A helical minibinder against Butyricimonas single-stranded DNA-binding protein

A strand-borne tryptophan is the landmark of this site on the single-stranded DNA-binding protein from Butyricimonas, and several side chains of a 63-residue minibinder gather around it. All structures and binding effects described here come from computer modelling, not experiment.

Target sequence: MIKVIATGNIGKDAELKQIGGNNYACFSIAITEKVKGESRTTWVDVVKHDKEGKLTPYLKKGVRVQVIGKPTTSGYMNKNGDIVSTLTIWVMNELEFQGGMKKEEGNGGGLDNIPQDDIDNLPF

Starting binder: MTVQEMIEEFAREMDDEDATMVNMFYQIMLELGGYGLDSPEARAEMREILREMRERRKRREEQ

In silico complex, binder last:
Amino acid sequence: MIKVIATGNIGKDAELKQIGGNNYACFSIAITEKVKGESRTTWVDVVKHDKEGKLTPYLKKGVRVQVIGKPTTSGYMNKNGDIVSTLTIWVMNELEFQGGMKKEEGNGGGLDNIPQDDIDNLPF
Amino acid sequence: MTVQEMIEEFAREMDDEDATMVNMFYQIMLELGGYGLDSPEARAEMREILREMRERRKRREEQ
Repeated sequence: MIKVIATGNIGKDAELKQIGGNNYACFSIAITEKVKGESRTTWVDVVKHDKEGKLTPYLKKGVRVQVIGKPTTSGYMNKNGDIVSTLTIWVMNELEFQGGMKKEEGNGGGLDNIPQDDIDNLPF
Repeated sequence: MTVQEMIEEFAREMDDEDATMVNMFYQIMLELGGYGLDSPEARAEMREILREMRERRKRREEQ
């Protein structure tokens, strides 16, 4: 079994999709980190069970979340002939809103934060 | 036309954000929805998904 933990910012408002009689919040997160001194952004797709559709409206562009779930990979060829490879995290229950935008201005949200500040600058 | 080919045809005419969303829907169909990789049912469901996504783009361009 493989589980991953990812923290990032939602790229655009999540979509609620019903497939097979079940509801899922579908969105992508941008994960920005430094690797050997260079900024790198990794996009990860997230599928979260949202049985009653009540979570999806809060998953707005720019919101920072941490998710824990099982990974799969897939891909397709885009219009430029490039292979777009995706990592999808399948989340059952483990999604946490991380306080406002990373950094900046304690604009007073008062959200508790699960800080992972140094994870962005790993040597590997 | 296979489902993968439908997605790639869509990706040639739509932006990457829309193509990524369609691919996520396909992955849900496969992993959780009980669809075969390229079954007649998967092709039918994907056609409906693509019709909806094209209509959304059309509404965005009109607004």

That tryptophan is target W90. The binder's helix 2 runs across the strands, with N23 by target Y76, I28 among target I19, Y24, V47 and W90, and Q27, E31 and L32 also against the tryptophan. Helix 1 hydrogen-bonds through Q4 and E8 to the backbone of target G75 and M77, while helix 3 makes salt bridges with target E15 and K17. Each variant mutates the best design so far and is compared with it.

The first variant, E8L with E31I, is strongly disfavored by the calculation. No reliable binding mode emerges. Leucine cannot make the side-chain hydrogen bond to target M77, although the change beside target W90 could matter as much.

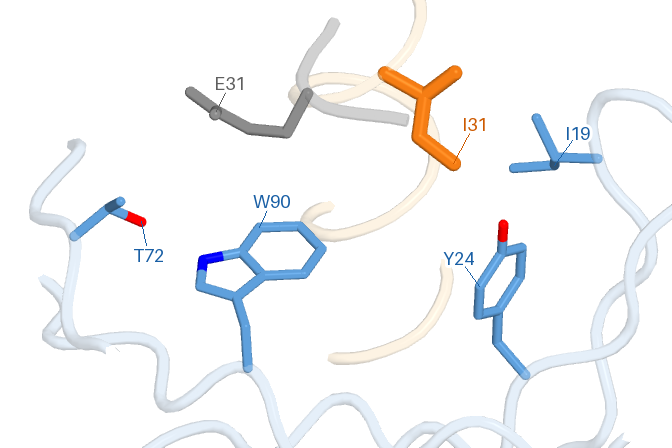
Binder E31I near target Y24, T72 and W90, overlaid on the earlier pose, with the old side chain gray, the new one orange and target residues blue. Throughout, dashed lines are the polar contacts of just the one model drawn; the text goes by what most predictions agree on, which may be fewer bonds.

With A19G, F25Y, M29E and E52R, predicted affinity is much lower. The binder's placement becomes uncertain. Plausibly, glycine loosens helix 2, glutamate suits target I19 poorly, and arginine repels target K17, formerly a salt-bridge partner.

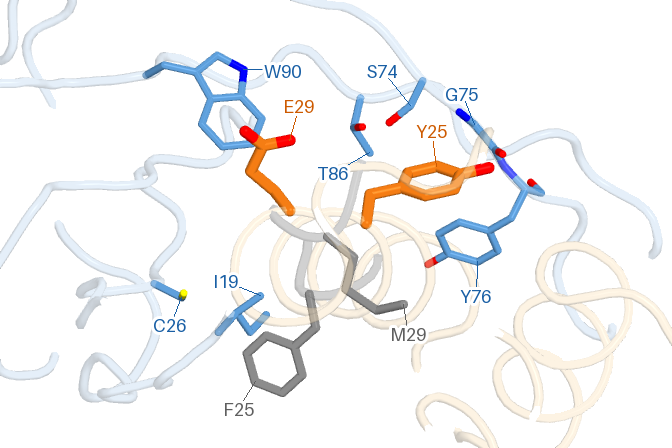
Binder F25Y and M29E, superposed on the earlier pose, with target I19, C26 and W90.

The combination I7M, E8I, F25D and I28Y scores far below the starting design. There is no dependable complex to inspect, but E8I gives up the hydrogen bond to target M77, and tyrosine may crowd the hydrophobic patch around binder position 28.

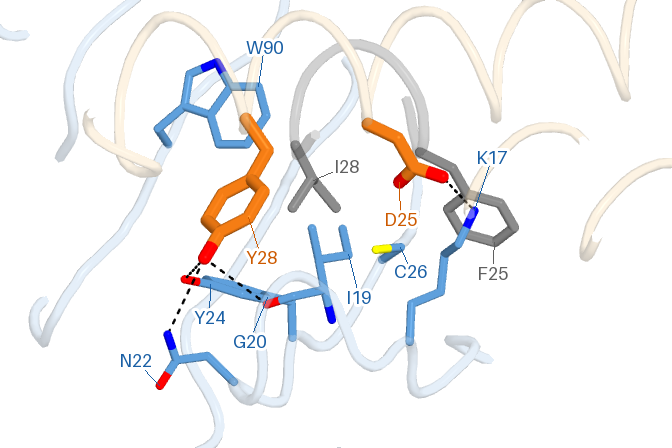
Binder I28Y and F25D with target K17, I19, Y24 and W90.

R12M with E31D is predicted to be very harmful. The pose is unresolved, and the old contacts explain little: R12 in helix 1 only grazes target K79. Aspartate, a poor helix former, may offer target W90 less surface than glutamate.

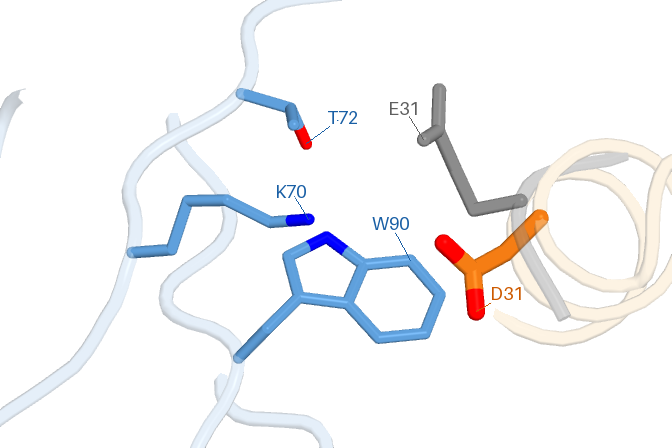
Binder E31D beside target K70, T72 and W90.

A11S, E17D, I28V and E31Y together are computed to be unfavorable. Binder D17 forms a salt bridge with target K12, and Y31 adds target T72 and F124 to its packing. However, V28 exchanges target Y24 for K17, and helix 1 loses its hold on target G75, Y76 and M77, which may outweigh the gains.

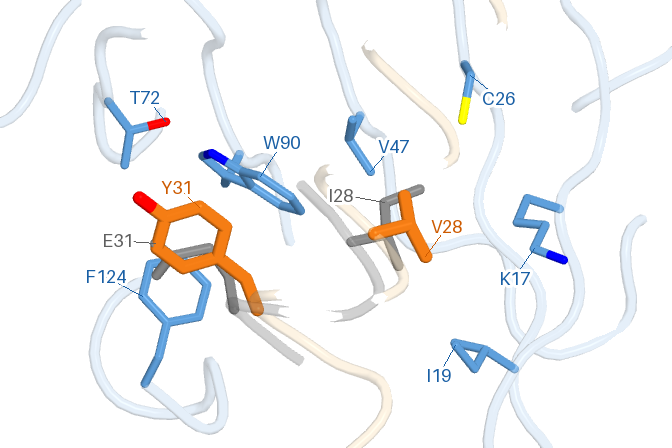
Binder I28V and E31Y with target K17, I19, T72, W90 and F124.

Pairing I28V with E31A also lowers predicted affinity. Alanine still touches target W90, but valine again misses target Y24 and the same helix 1 contacts disappear. Perhaps shortening position 28 reseats the whole binder, though position 31 changes both times.

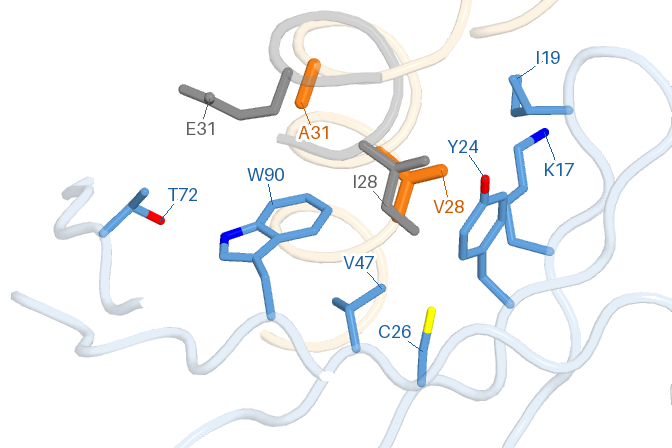
Binder I28V and E31A with target I19, Y24, V47 and W90.

The calculation heavily disfavors A11I, D16G, Q27N and G33L. It settles on no clear arrangement. Isoleucine may be too large where A11 meets target Y76, and asparagine too short to cover target S74 and W90 as Q27 does.

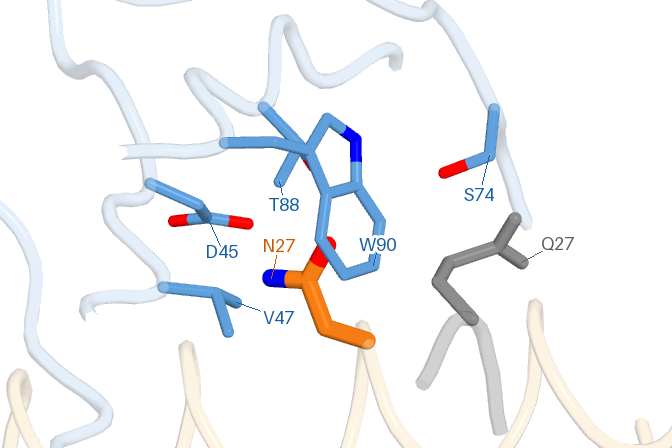
Binder Q27N, overlaid on the earlier pose, near target S74, T88 and W90.

T20I, N23T, I28W and R56K score far below the best design so far. Without a trustworthy pose, the likely suspects are the disturbed hydrogen bonds from helix 2 to target Y76 and S74, and a bulky indole at position 28.

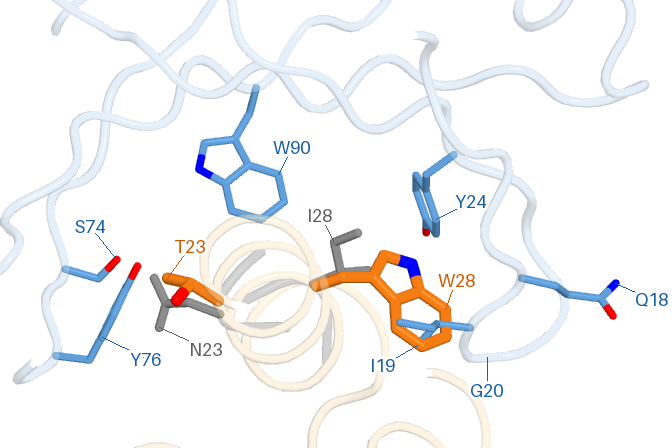
Binder I28W and N23T, superposed on the earlier pose, with target I19, Y24, S74, Y76 and W90.

Predicted affinity drops sharply with A19R, T20Q, N23F and E31D. The model cannot place this variant with confidence. Three neighbors of target Y76 grow at once, which may overfill that space, and phenylalanine cannot hydrogen-bond to target S74.

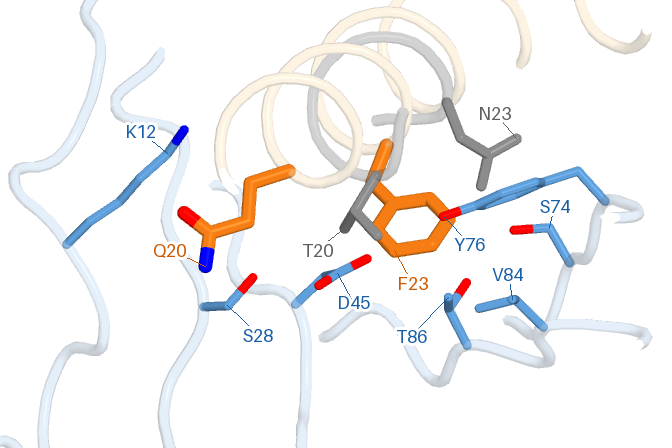
Binder N23F and T20Q, overlaid on the earlier pose, with target D45, S74, Y76 and T86.

T20S with L32F is disfavored by the calculation. Phenylalanine keeps target Y24 and W90 and reaches H49, but serine merely brushes target Y76, where threonine made hydrogen bonds. Binder E8 also loses its bond to target M77, so the cost seems to lie at that end of the site.

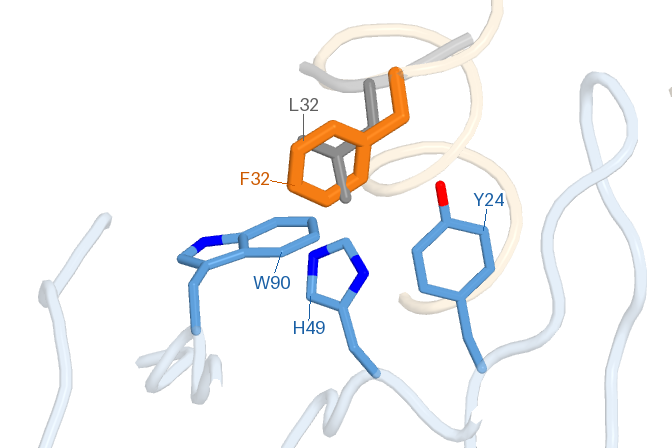
Binder L32F against target Y24, H49 and W90.

E8N with T20R is predicted to be helpful, and this becomes the best design so far. Asparagine preserves the bond to target M77. Arginine gives up target Y76 and reaches across the strands, forming a salt bridge with target D45 and hydrogen bonds to S28 and the W43 backbone. That charge pairing is the likelier source of the gain, though neither mutation is tested alone.

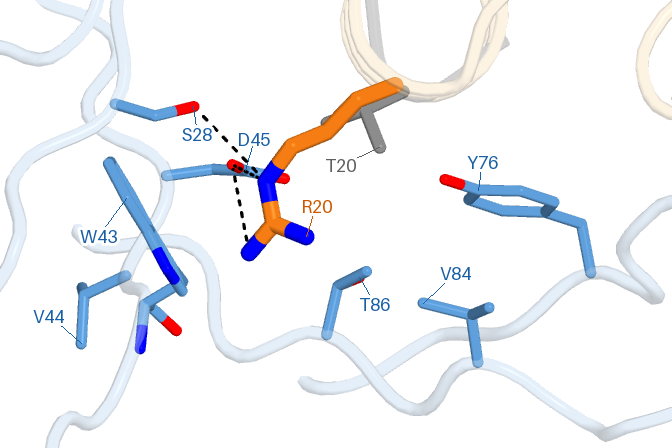
Binder T20R with target S28, W43, D45 and Y76.

On this background, A11V, Q27R, I28V and E31N are computed to be unfavorable. Binder R27 and N31 keep their predecessors' partners, while V11 moves from target Y76 to N78. Once more V28 loses target Y24 and helix 1 loses its bond to target M77, suggesting that the extra carbon of isoleucine matters.

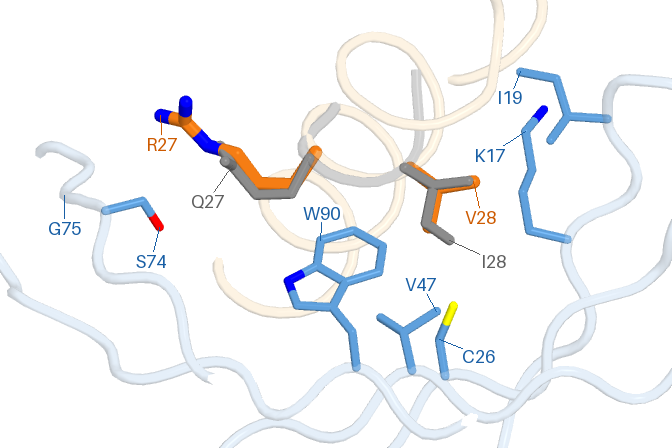
Binder I28V and Q27R with target I19, V47, S74 and W90.

A19P, N23D, I28E and Y35F score far below the best design so far. No convincing pose is found. Proline may distort helix 2 beside target Y76, and glutamate at position 28 would put a charge among nonpolar side chains.

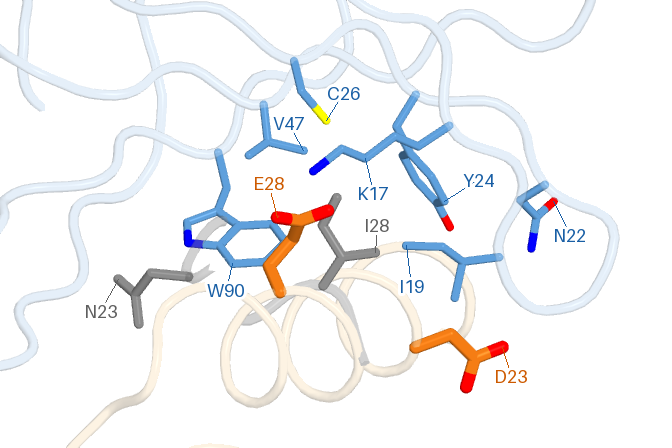
Binder I28E and N23D with target I19, Y24, V47 and W90.

I7V, F25Q, E31R and R43V are favored by the calculation, and all four are carried forward. Glutamine lies against target K17 and I19, leaving E15 and C26. Arginine rests its long side chain on target W90 and T72, a pairing that suits an aromatic ring. Binder V7 scarcely reaches target Y76, and V43 in helix 3 makes no lasting contact. Several contacts are lost, including the bond from binder R20 to target W43, so the source of the gain is unclear.

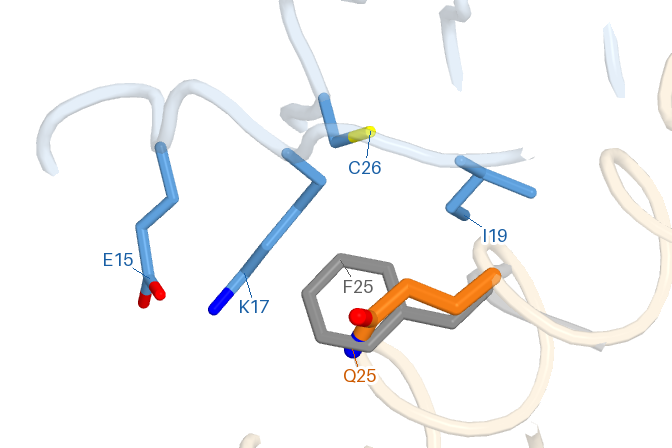
Binder F25Q with target E15, K17, I19 and C26.

V7L with A11P gives much lower predicted affinity. Leucine makes no stable contact, proline shifts from target Y76 to M77, and binder Q4 and N8 lose their hydrogen bonds. Proline lacks the amide hydrogen a helix needs, and probably bends helix 1 out of position.

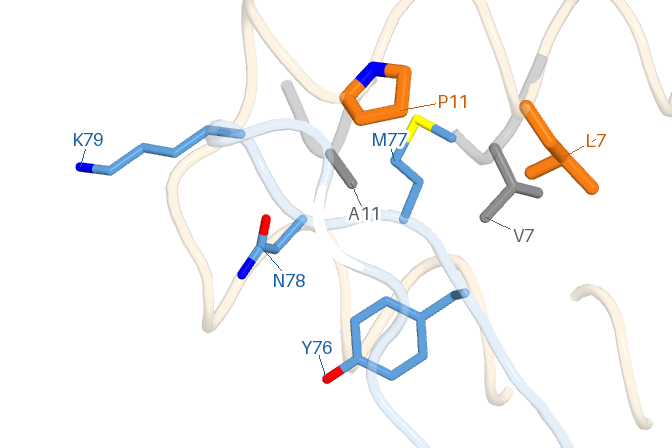
Binder A11P and V7L beside target Y76, M77, N78 and K79.

D15P, L32E, G33V and E48R are computed to be favorable, giving a new best design so far. At the end of helix 2, valine packs on target I19 and G20, where glycine offered almost nothing, while E32 keeps target Y24 but leaves W90. In helix 3, R48 hydrogen-bonds to the backbone of target Q18, and E52 regains its salt bridge with target K17. The proline sits in a loop without steady target contact. The benefit may come from gripping target K17 to G20 from two helices.

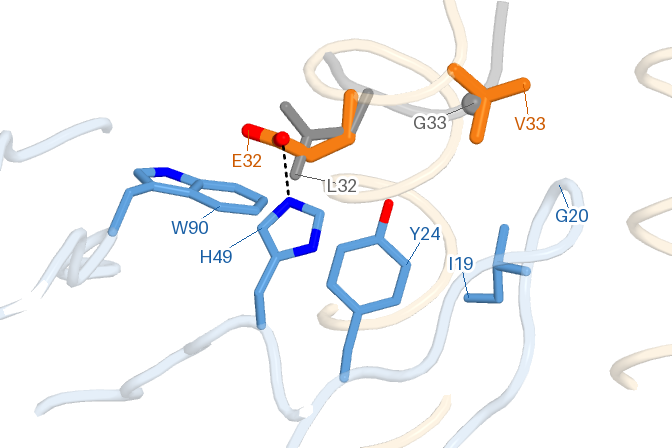
Binder L32E and G33V with target I19, G20, Y24 and W90.

V7A, N23H, Y35L and I49K are predicted to be strongly harmful. Histidine keeps the bond to target S74 but loses the one N23 now makes to target T86. In helix 3, K49 pairs with target E15 but approaches the like-charged K17. Binder A7 and L35 lose their faint contacts, and helix 1 again releases target G75 and M77, apparently at a cost that new hydrogen bonds elsewhere do not repay.

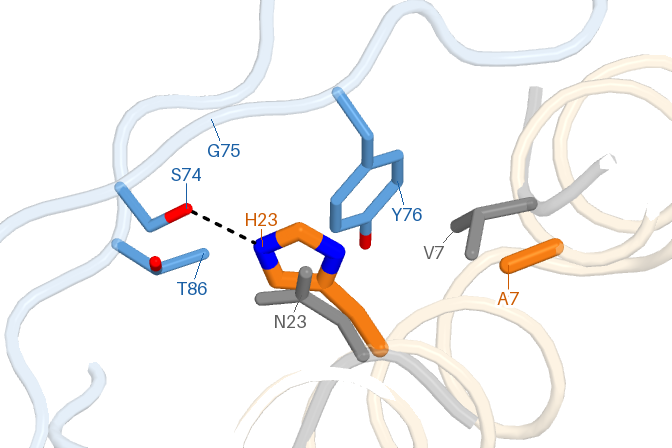
Binder N23H and V7A with target S74, G75, Y76 and T86.

With A19F and I28Y, the variant scores far below the best design so far. Its pose is indeterminate. Both rings may be too large, one against target Y76 and the other in the patch beside target W90.

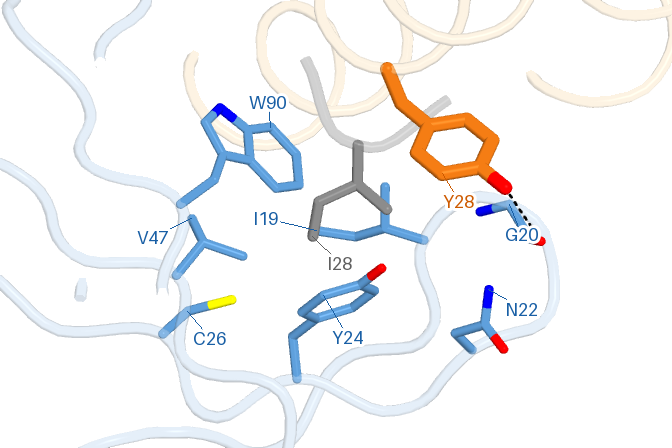
Binder I28Y among target I19, Y24, V47 and W90.

The overall best design carries I7V, E8N, D15P, T20R, F25Q, E31R, L32E, G33V, R43V and E48R. Its predicted affinity is far higher than the starting design's, and its interface is modelled with confidence.

Final binder: MTVQEMVNEFAREMPDEDARMVNMQYQIMLREVGYGLDSPEAVAEMRRILREMRERRKRREEQ

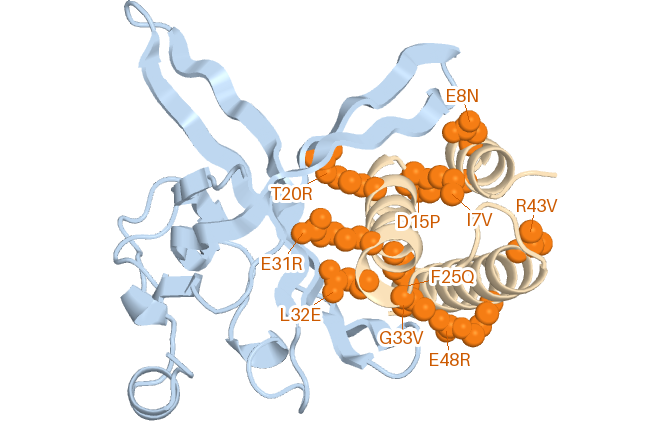
The final complex, with the target pale blue, the binder pale orange and side chains that differ from the start as orange spheres.

For this target, the predictions favor an intact helix 2 centered on a medium-sized hydrophobic side chain, I28, that meets target I19, Y24, V47 and W90. Around it they favor R20 paired with target D45, N23 bonded to target S74 and T86, the long polar Q27 and R31 over target W90, and V33 on target I19. Helix 1 does best with the amides Q4 and N8 bonded to the backbone of target G75 and M77. Helix 3 supplies R48 for the target Q18 backbone, an acid at 52 for target K17, and arginines at 56 and 60 for target E15.

The predictions disfavor variants that shrink, enlarge or charge binder position 28, replace N23 or the small alanines at 11 and 19 beside target Y76, put proline within these helices, or detach helix 1. Because every variant combines mutations, these preferences are inferred from patterns and are not established for any single residue.